Client: A tyrosine on a strand near the C-terminus stands out at the site on my target, an NADPH-dependent FMN reductase from Alicyclobacillus.

The target: MAKITIISGSPSKNSRTEKFIRYLETKLHASDAQIHRIFVRDFSSDDLVYANFESDAIRDSIQEIEESDAVVVATPVYKAAYTGLLKIYLDMLPQGIFTSKIIYPLVVGGSPAHLLVIDYALKPILCALGARTILPGIYCLDSQVSEDGQGGISVQGDLKKRFDSGIEELLNRMLPNQTNEQLYVGGNRS

My starting minibinder: GNDDDYVIYIVYARIDGRQRRIQLYVDKNAPFPNPENLSVEEIRAILRRAYGSDDVRIYAYFRLAQ

Computed backbone of the complex, before any changes:
């Protein structure tokens, strides 16, 4: 069974980052997939600030990561990098926690000037935590997402294509030994 | 029949214990309320019928741009 943990370093549950996470989740629309969500903002501030390794919430989150096949690391761009909130949480993770994981970066910025932030800022710290498989991920602009009339999220067409391609790459890496098949439905042929 | 007559979905599923990536071609005139936006339950029903199996787990699906 595929297990995916999503780590959000956004300090706000109403952020563009959270909208893009919801969009990603709509594309992973399978009742049999296990998706675990870690919103760093929801941990006790004292547990994060003082590095309370005895915290049950922190320990449980680490176990969820350890049991995962893939980890989505989501963050807005803050000061040309990831959030300090994300970094405080990552600082509490065991060395090597990402060694066996497929990592999918999801970064949301206000400017194309930071589109390389995955490579120059995020990837180095993921590698320091043992990551060996870091997918290209996706860099999204704030302007590329809006709410639709169904409580969902609408993205611009070219970004939608990049999301679909990134999700396909993630699933191919998580689900080895799959067969490729074609199926036709609904047409009557003479 | 060519690809222009179809809406194409990529479906990642486990069916009868086997992991499958299915390129699903749905006729634009097929008897669905909206062939261009199938629900996961509609996709599951298609797969159950096509494979003759109730053991269908769908991990993800999305419509391929055309």
């Amino acid at each position: 069974m595929a297990k995916i943990t999503i780590i959000s370093g956004s300090p706000s549950k109403n952020s563009r980052t959270e909208k893009f996470i919801r969009y990603l989740e709509t594309k992973l629309h399978a009742s049999d997939a296990q998706i675990h969500r870690i919103f760093v903002r929801d941990f006790s501030s004292d547990d994060l600030v003082y590095a309370n390794f005895e915290s049950d919430a922190i320990r449980d989150s680490i176990q969820e990561i350890e049991e995962s096949d893939a980890v989505v690391v989501a963050t807005p761009v803050y000061k040309a990098a990831y959030t300090g909130l994300l970094k405080i949480y990552l600082d509490m993770l065991p060395q090597g926690i990402f060694t066996s994981k497929i990592i999918y970066p999801l970064v949301v910025g206000g400017s194309p000037a930071h589109l390389l932030v995955i490579d120059y800022a995020l990837k180095p710290i993921l590698c320091a935590l043992g990551a060996r498989t870091i997918l290209p991920g996706i860099y999204c602009l704030d302007s590329q997402v809006s709410e639709d009339g169904q409580g969902g999220i609408s993205v611009q067409g070219d970004l939608k294509k990049r999301f679909d391609s990134g999700i396909e790459e993630l699933l191919n890496r998580m689900l080895p030994n799959q067969t490729n098949e074609q199926l036709y439905v609904g047409g009557n042929r003479s | 029949g060519n690809d222009d007559d179809y809406v194409i979905y990529i479906v990642y599923a486990r069916i009868d214990g086997r992991q499958r990536r299915i390129q699903l071609y749905v006729d634009k005139n097929a008897p669905f309320p909206n062939p261009e936006n199938l629900s996961v339950e509609e996709i599951r029903a298609i797969l159950r019928r096509a494979y003759g199996s109730d053991d269908v787990r769908i991990y993800a699906y999305f419509r391929l741009a055309q």

Consultant: That is target Y184, in the strand that pairs with the binder's second strand. The structures and outcomes here all come from computation, not measurement. Each candidate is compared with the reference, the best design so far.

Client: Binder I58, on the third strand, only grazes target A30, S31 and D32. Does I to V at position 58 compromise binding?

Consultant: No, it's a predicted improvement and becomes the reference. V58 makes a backbone hydrogen bond to target D32, so the smaller side chain may let the strand settle closer.

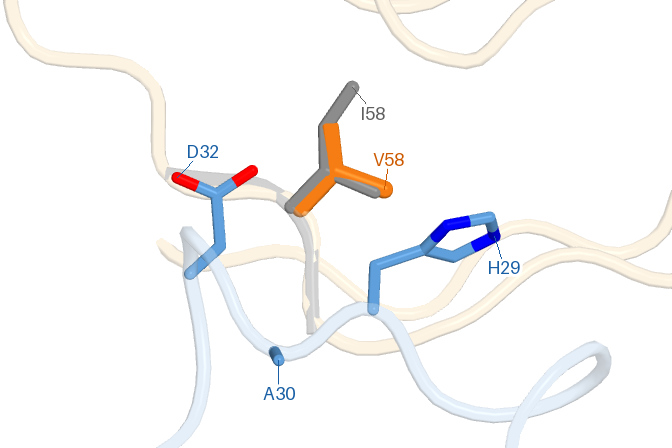
I to V at position 58 near target H29, A30 and D32, with the old side chain gray, the new one orange and the target blue. In every panel, a dashed line is a polar contact in that particular model; the discussion ignores those that don't recur across predictions.

Client: Second-strand Q19 lies against target L175 and Q178 and pairs with T179. Assess whether Q to S at position 19 damages binding.

Consultant: It doesn't; modelled binding is stable, and the reference stays. Serine keeps those contacts, suggesting glutamine's length is dispensable.

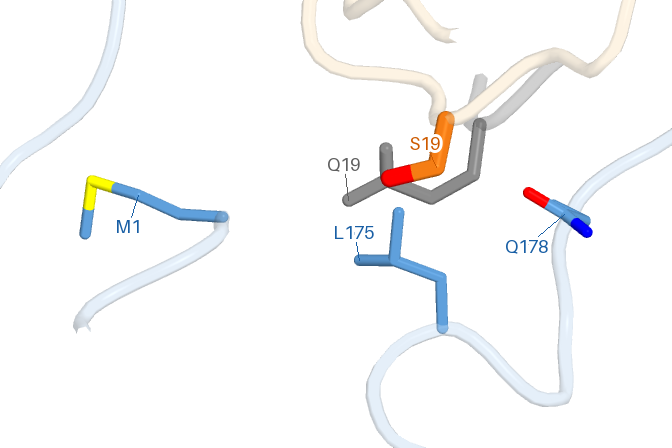
Q to S at position 19, with target L175 and Q178.

Client: First-strand Y12 hydrogen-bonds to target E168 and N172 and touches L171 and Q178. Tell me what Y to Q at position 12 does to affinity.

Consultant: Lowers it, in the prediction, so it is dropped. No reliable pose emerges; glutamine probably cannot replace the ring's broad packing surface.

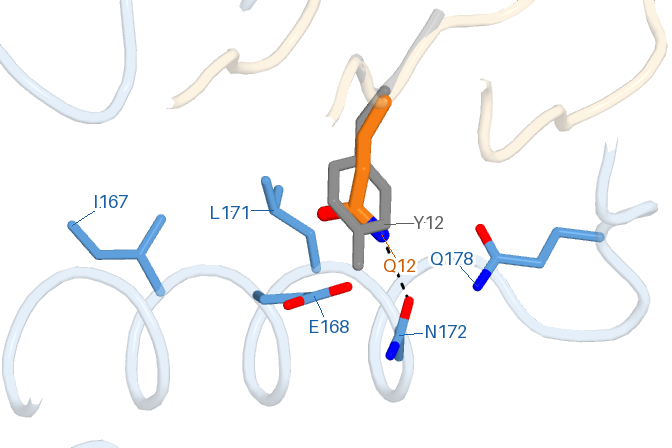
Y to Q at position 12, with target E168, L171, N172 and Q178.

Client: Second-strand Y25 contacts target Q182 and Y184 and pairs with L183 and V185. Does Y to W at position 25, with Y to F at position 12, compromise binding?

Consultant: No, it is predicted to match the reference, which stays. F12 keeps the packing without the hydrogen bonds, while W25 loses target Q182 but keeps Y184 and the pairing. Both positions seem to tolerate another aromatic.

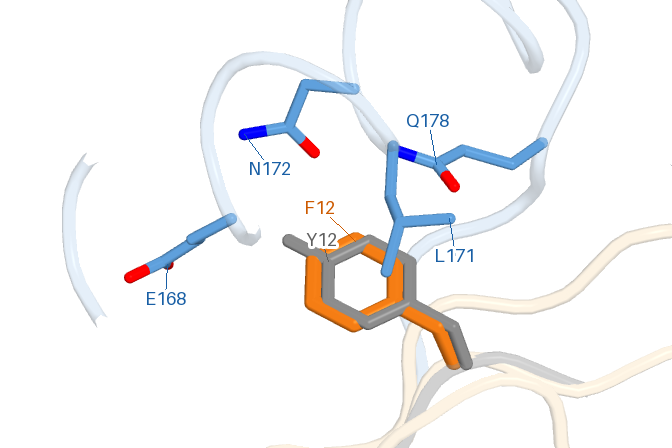
Y to F at position 12, with target E168, L171, N172 and Q178.

Client: Second-strand Q23 pairs through its backbone with target E181 and L183. Assess whether Q to R at position 23 damages binding.

Consultant: It doesn't; computed binding improves, and the change is kept. R23 pairs just as before. Its positive charge may suit target E181, but no salt bridge appears, so its contacts leave the gain unexplained.

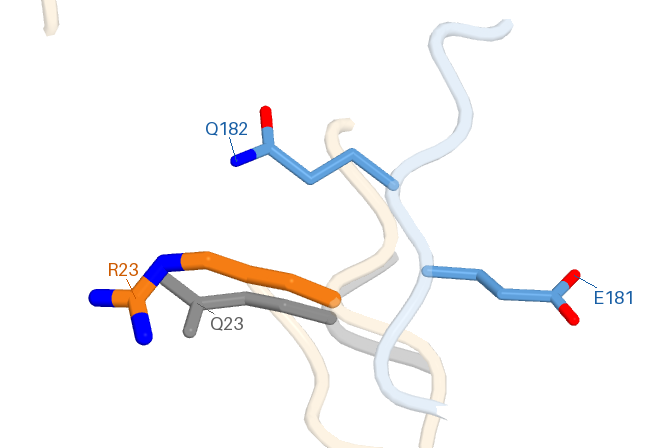
Q to R at position 23, with target E181 and Q182.

Client: Binder R44, on the helix, now forms a salt bridge with target D32, and Y12 still lies against E168, L171, N172 and Q178. What does R to N at position 44, with Y to Q at position 12, do to affinity?

Consultant: Lowers predicted affinity sharply, leaving no dependable pose, so neither is kept. Q12 already hurts alone; losing the charge pair may add to that.

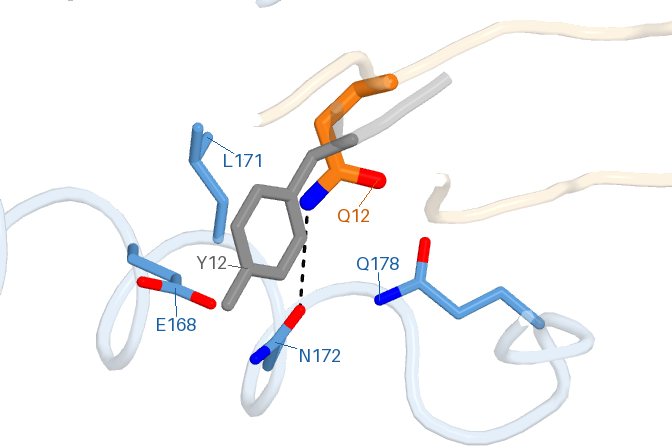
Y to Q at position 12, with target E168, L171, N172 and Q178.

Client: Binder V58 has its backbone bond to target D32. Does V to R at position 58, with Y to D at position 12 in that same patch, compromise binding?

Consultant: Yes, severely in the prediction, and the pose is uncertain. The reference stands. Aspartate could repel target E168 and arginine could crowd the strand, but their effects can't be separated.

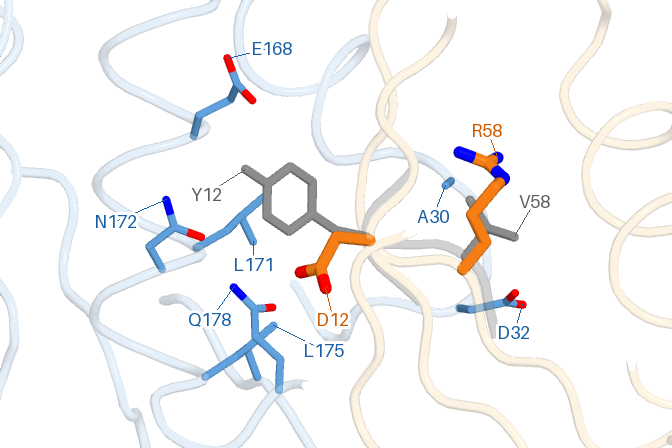
Y to D at position 12 and V to R at position 58, laid onto the earlier pose near target D32, E168 and L171.

Client: Second-strand D27 pairs with target V185 and touches G186 and G187. Assess whether D to H at position 27 damages binding.

Consultant: It does; predicted binding suffers badly, and the candidate is dropped. H27 keeps those contacts. Elsewhere, binder R57 loses target M1 and binder F62 loses target E168, which hardly explains so large a fall.

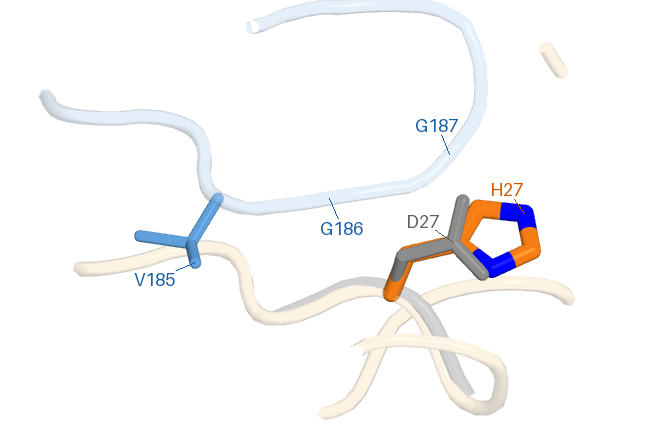
D to H at position 27, with target V185, G186 and G187.

Client: Third-strand Y59 touches target A2, D32, A33 and L175. Tell me what Y to L at position 59 does to affinity.

Consultant: Raises modelled affinity, giving a new reference. L59 touches only target L175. Binder Y12 shifts from target E168 toward L175, while binder Q19 and R21 gain hydrogen bonds to target P176 and N172. Removing the ring perhaps lets the interface reseat.

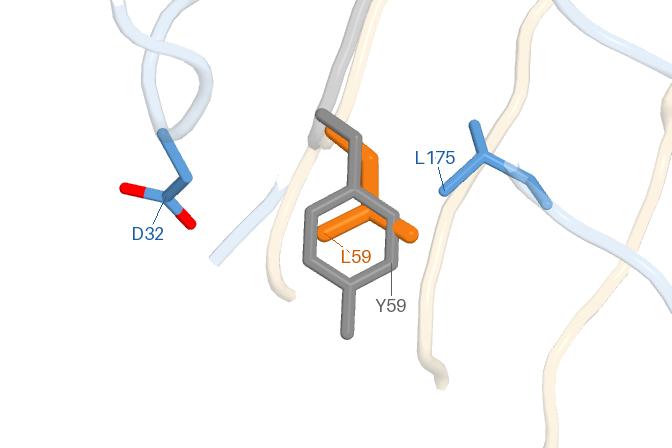
Y to L at position 59 near target D32 and L175, with the old binder laid onto the new pose.

Client: Binder Y12 now rests on target L171 and L175 and hydrogen-bonds to N172. Does Y to F at position 12 alone compromise binding?

Consultant: No, the two are predicted to be about equal, and tyrosine stays. F12 touches all three plus target Q178, so the ring seems to matter more than the hydroxyl.

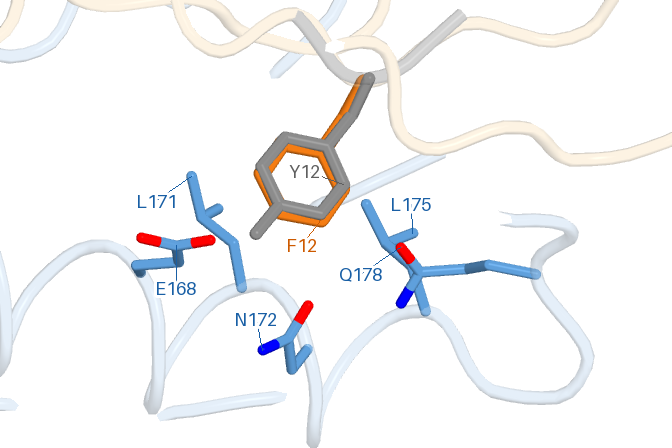
Y to F at position 12, with target L171, N172, L175 and Q178.

Client: Second-strand L24 packs against target L183, which the helix's L47 just brushes. Assess whether L to K at position 24, with L to Y at position 47, damages binding.

Consultant: It does; computed binding falls steeply, with no trustworthy pose, and both are discarded. A charge in this greasy patch or a bulkier ring could disturb the interface or the binder's own core.

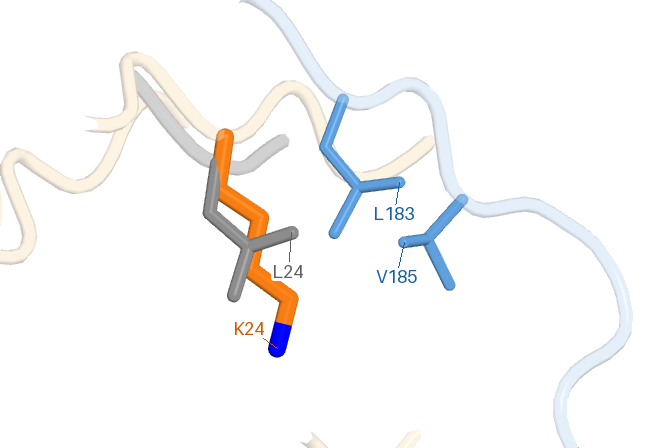
L to K at position 24, with target L183 and V185.

Client: Binder Q19 contacts target P176, Q178 and T179, and third-strand F62 spans target K27, D164, I167, E168 and L171. What does Q to N at position 19, with F to V at position 62, do to affinity?

Consultant: Lowers it greatly in the model, so the reference stands. N19 loses the hydrogen bond to target P176, and V62 reaches only target K27 and D164. Since position 19 tolerates serine earlier, I suspect the missing ring, though neither change is isolated.

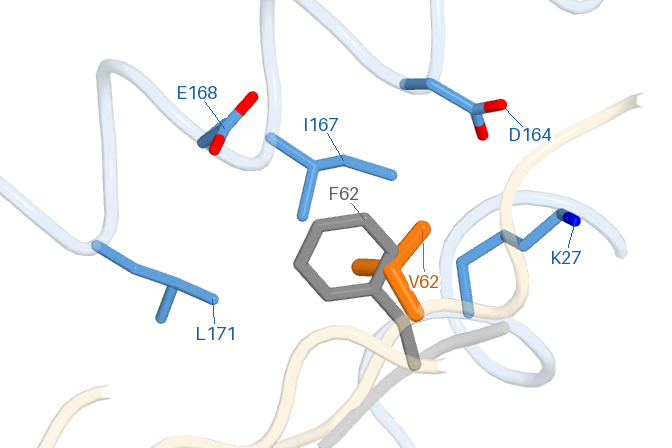
F to V at position 62, with target K27, D164, I167, E168 and L171.

Client: Third-strand A60 touches only target L171, and binder D27 still meets target V185, G186 and G187. Does A to F at position 60, with D to H at position 27, compromise binding?

Consultant: No, it's a predicted improvement, and both are kept. F60 fills a largely hydrophobic pocket of target A2, I4, L28, A30, A33, I35, L171, M174 and L175, and binder V58 and L59 gain backbone pairing with target D32 and S31. H27 adds no contacts and fares badly alone on an earlier reference, so F60 is the likelier cause, though it is never tried separately.

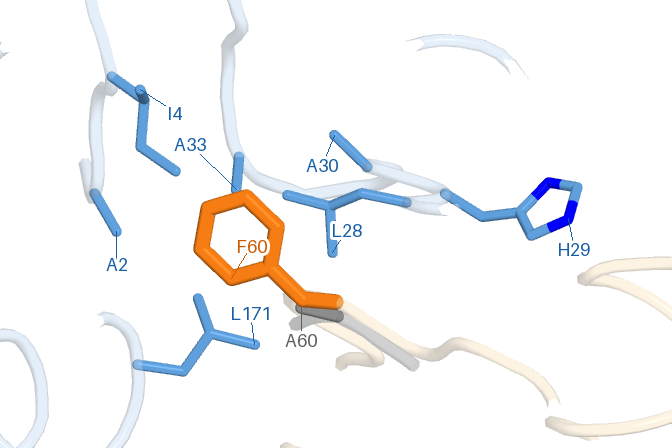
A to F at position 60, with target A2, I4, L28, A30, A33 and L171.

Client: The helix's Y51 packs against target E181 and hydrogen-bonds to it. Assess whether Y to F at position 51 damages binding.

Consultant: It doesn't; expected binding is stable, and the reference stays. F51 keeps the packing, so the hydrogen bond probably adds little.

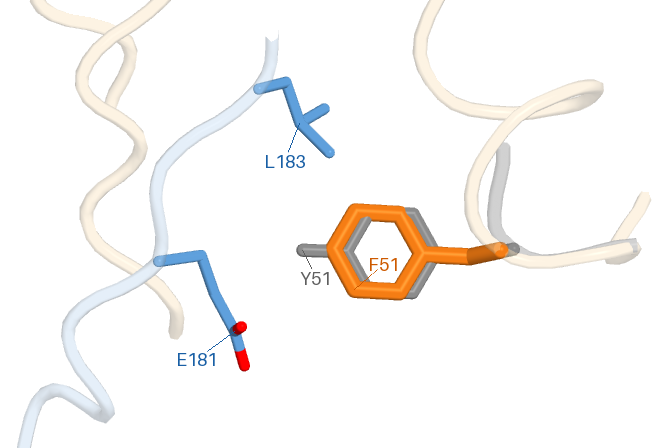
Y to F at position 51, with target E181 and L183.

Client: The helix's V40 touches target S31. Tell me what V to I at position 40 does to affinity.

Consultant: Leaves predicted affinity about the same, so valine stays. I40 still touches only that serine, and its extra carbon apparently finds nothing to fill.

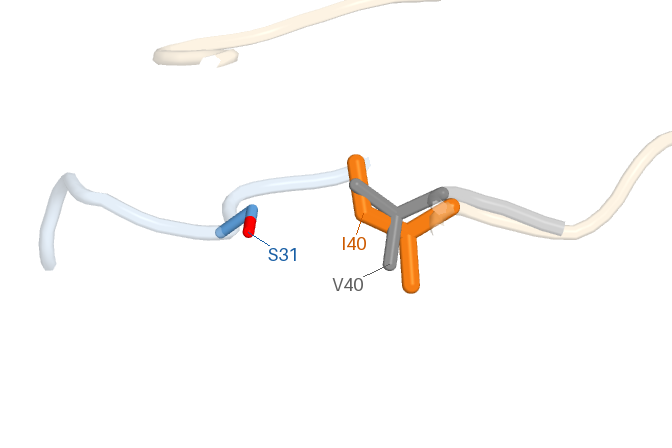
V to I at position 40, with target S31.

Client: Binder A30, in a loop, skims target V185 and G186. Does A to V at position 30 compromise binding?

Consultant: No, it matches the reference in the prediction and isn't adopted. V30 gains contact with target V185 while binder F32 loses it, plausibly an even trade.

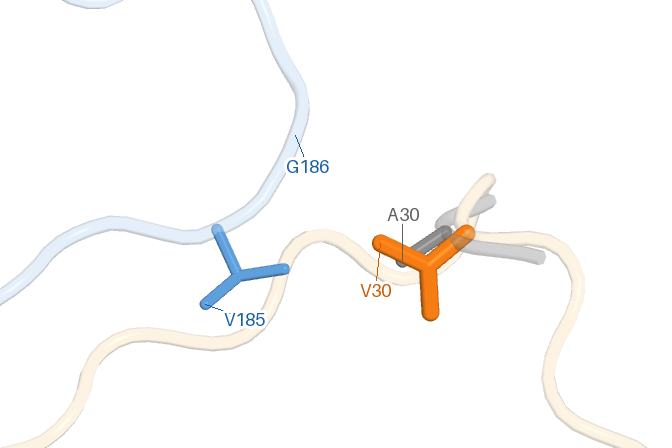
A to V at position 30, with target V185 and G186.

Client: Which design is best overall?

Consultant: The one carrying H27, R23, V58, L59 and F60. Its modelled interface is confident, and it is predicted to bind far better than the start.

Its sequence: GNDDDYVIYIVYARIDGRQRRIRLYVHKNAPFPNPENLSVEEIRAILRRAYGSDDVRVLFYFRLAQ

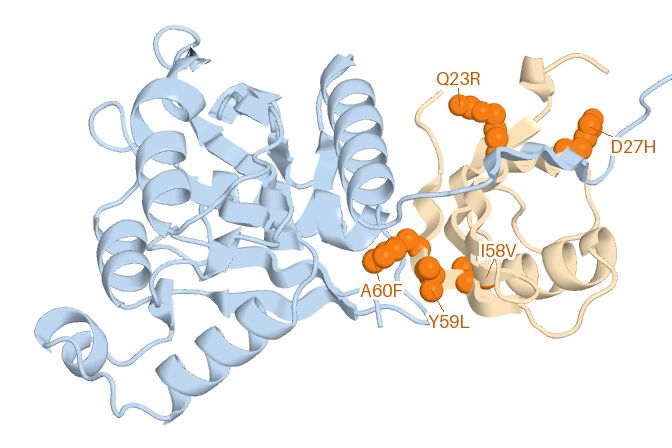
The final complex, with the target pale blue, the binder pale orange and the side chains differing from the start as orange spheres.

Client: What does this target want from a binder?

Consultant: The predictions favor backbone pairing along two edges: binder positions 19 to 27 with target T179 to V185, and positions 58 to 61 with target H29 to D32. They favor aromatic rings at binder position 12 against target L171 and L175 and, judging from paired changes, at 60 in the hydrophobic pocket and 62 by target I167 and L171. Smaller aliphatic residues suit binder positions 58 and 59, and arginine suits 23.

They argue against glutamine at binder position 12 and, less certainly, against aspartate there, lysine at 24 beside target L183, or shrinking 62. Binder H27 deserves caution, since it fares well only alongside F60, on a later reference.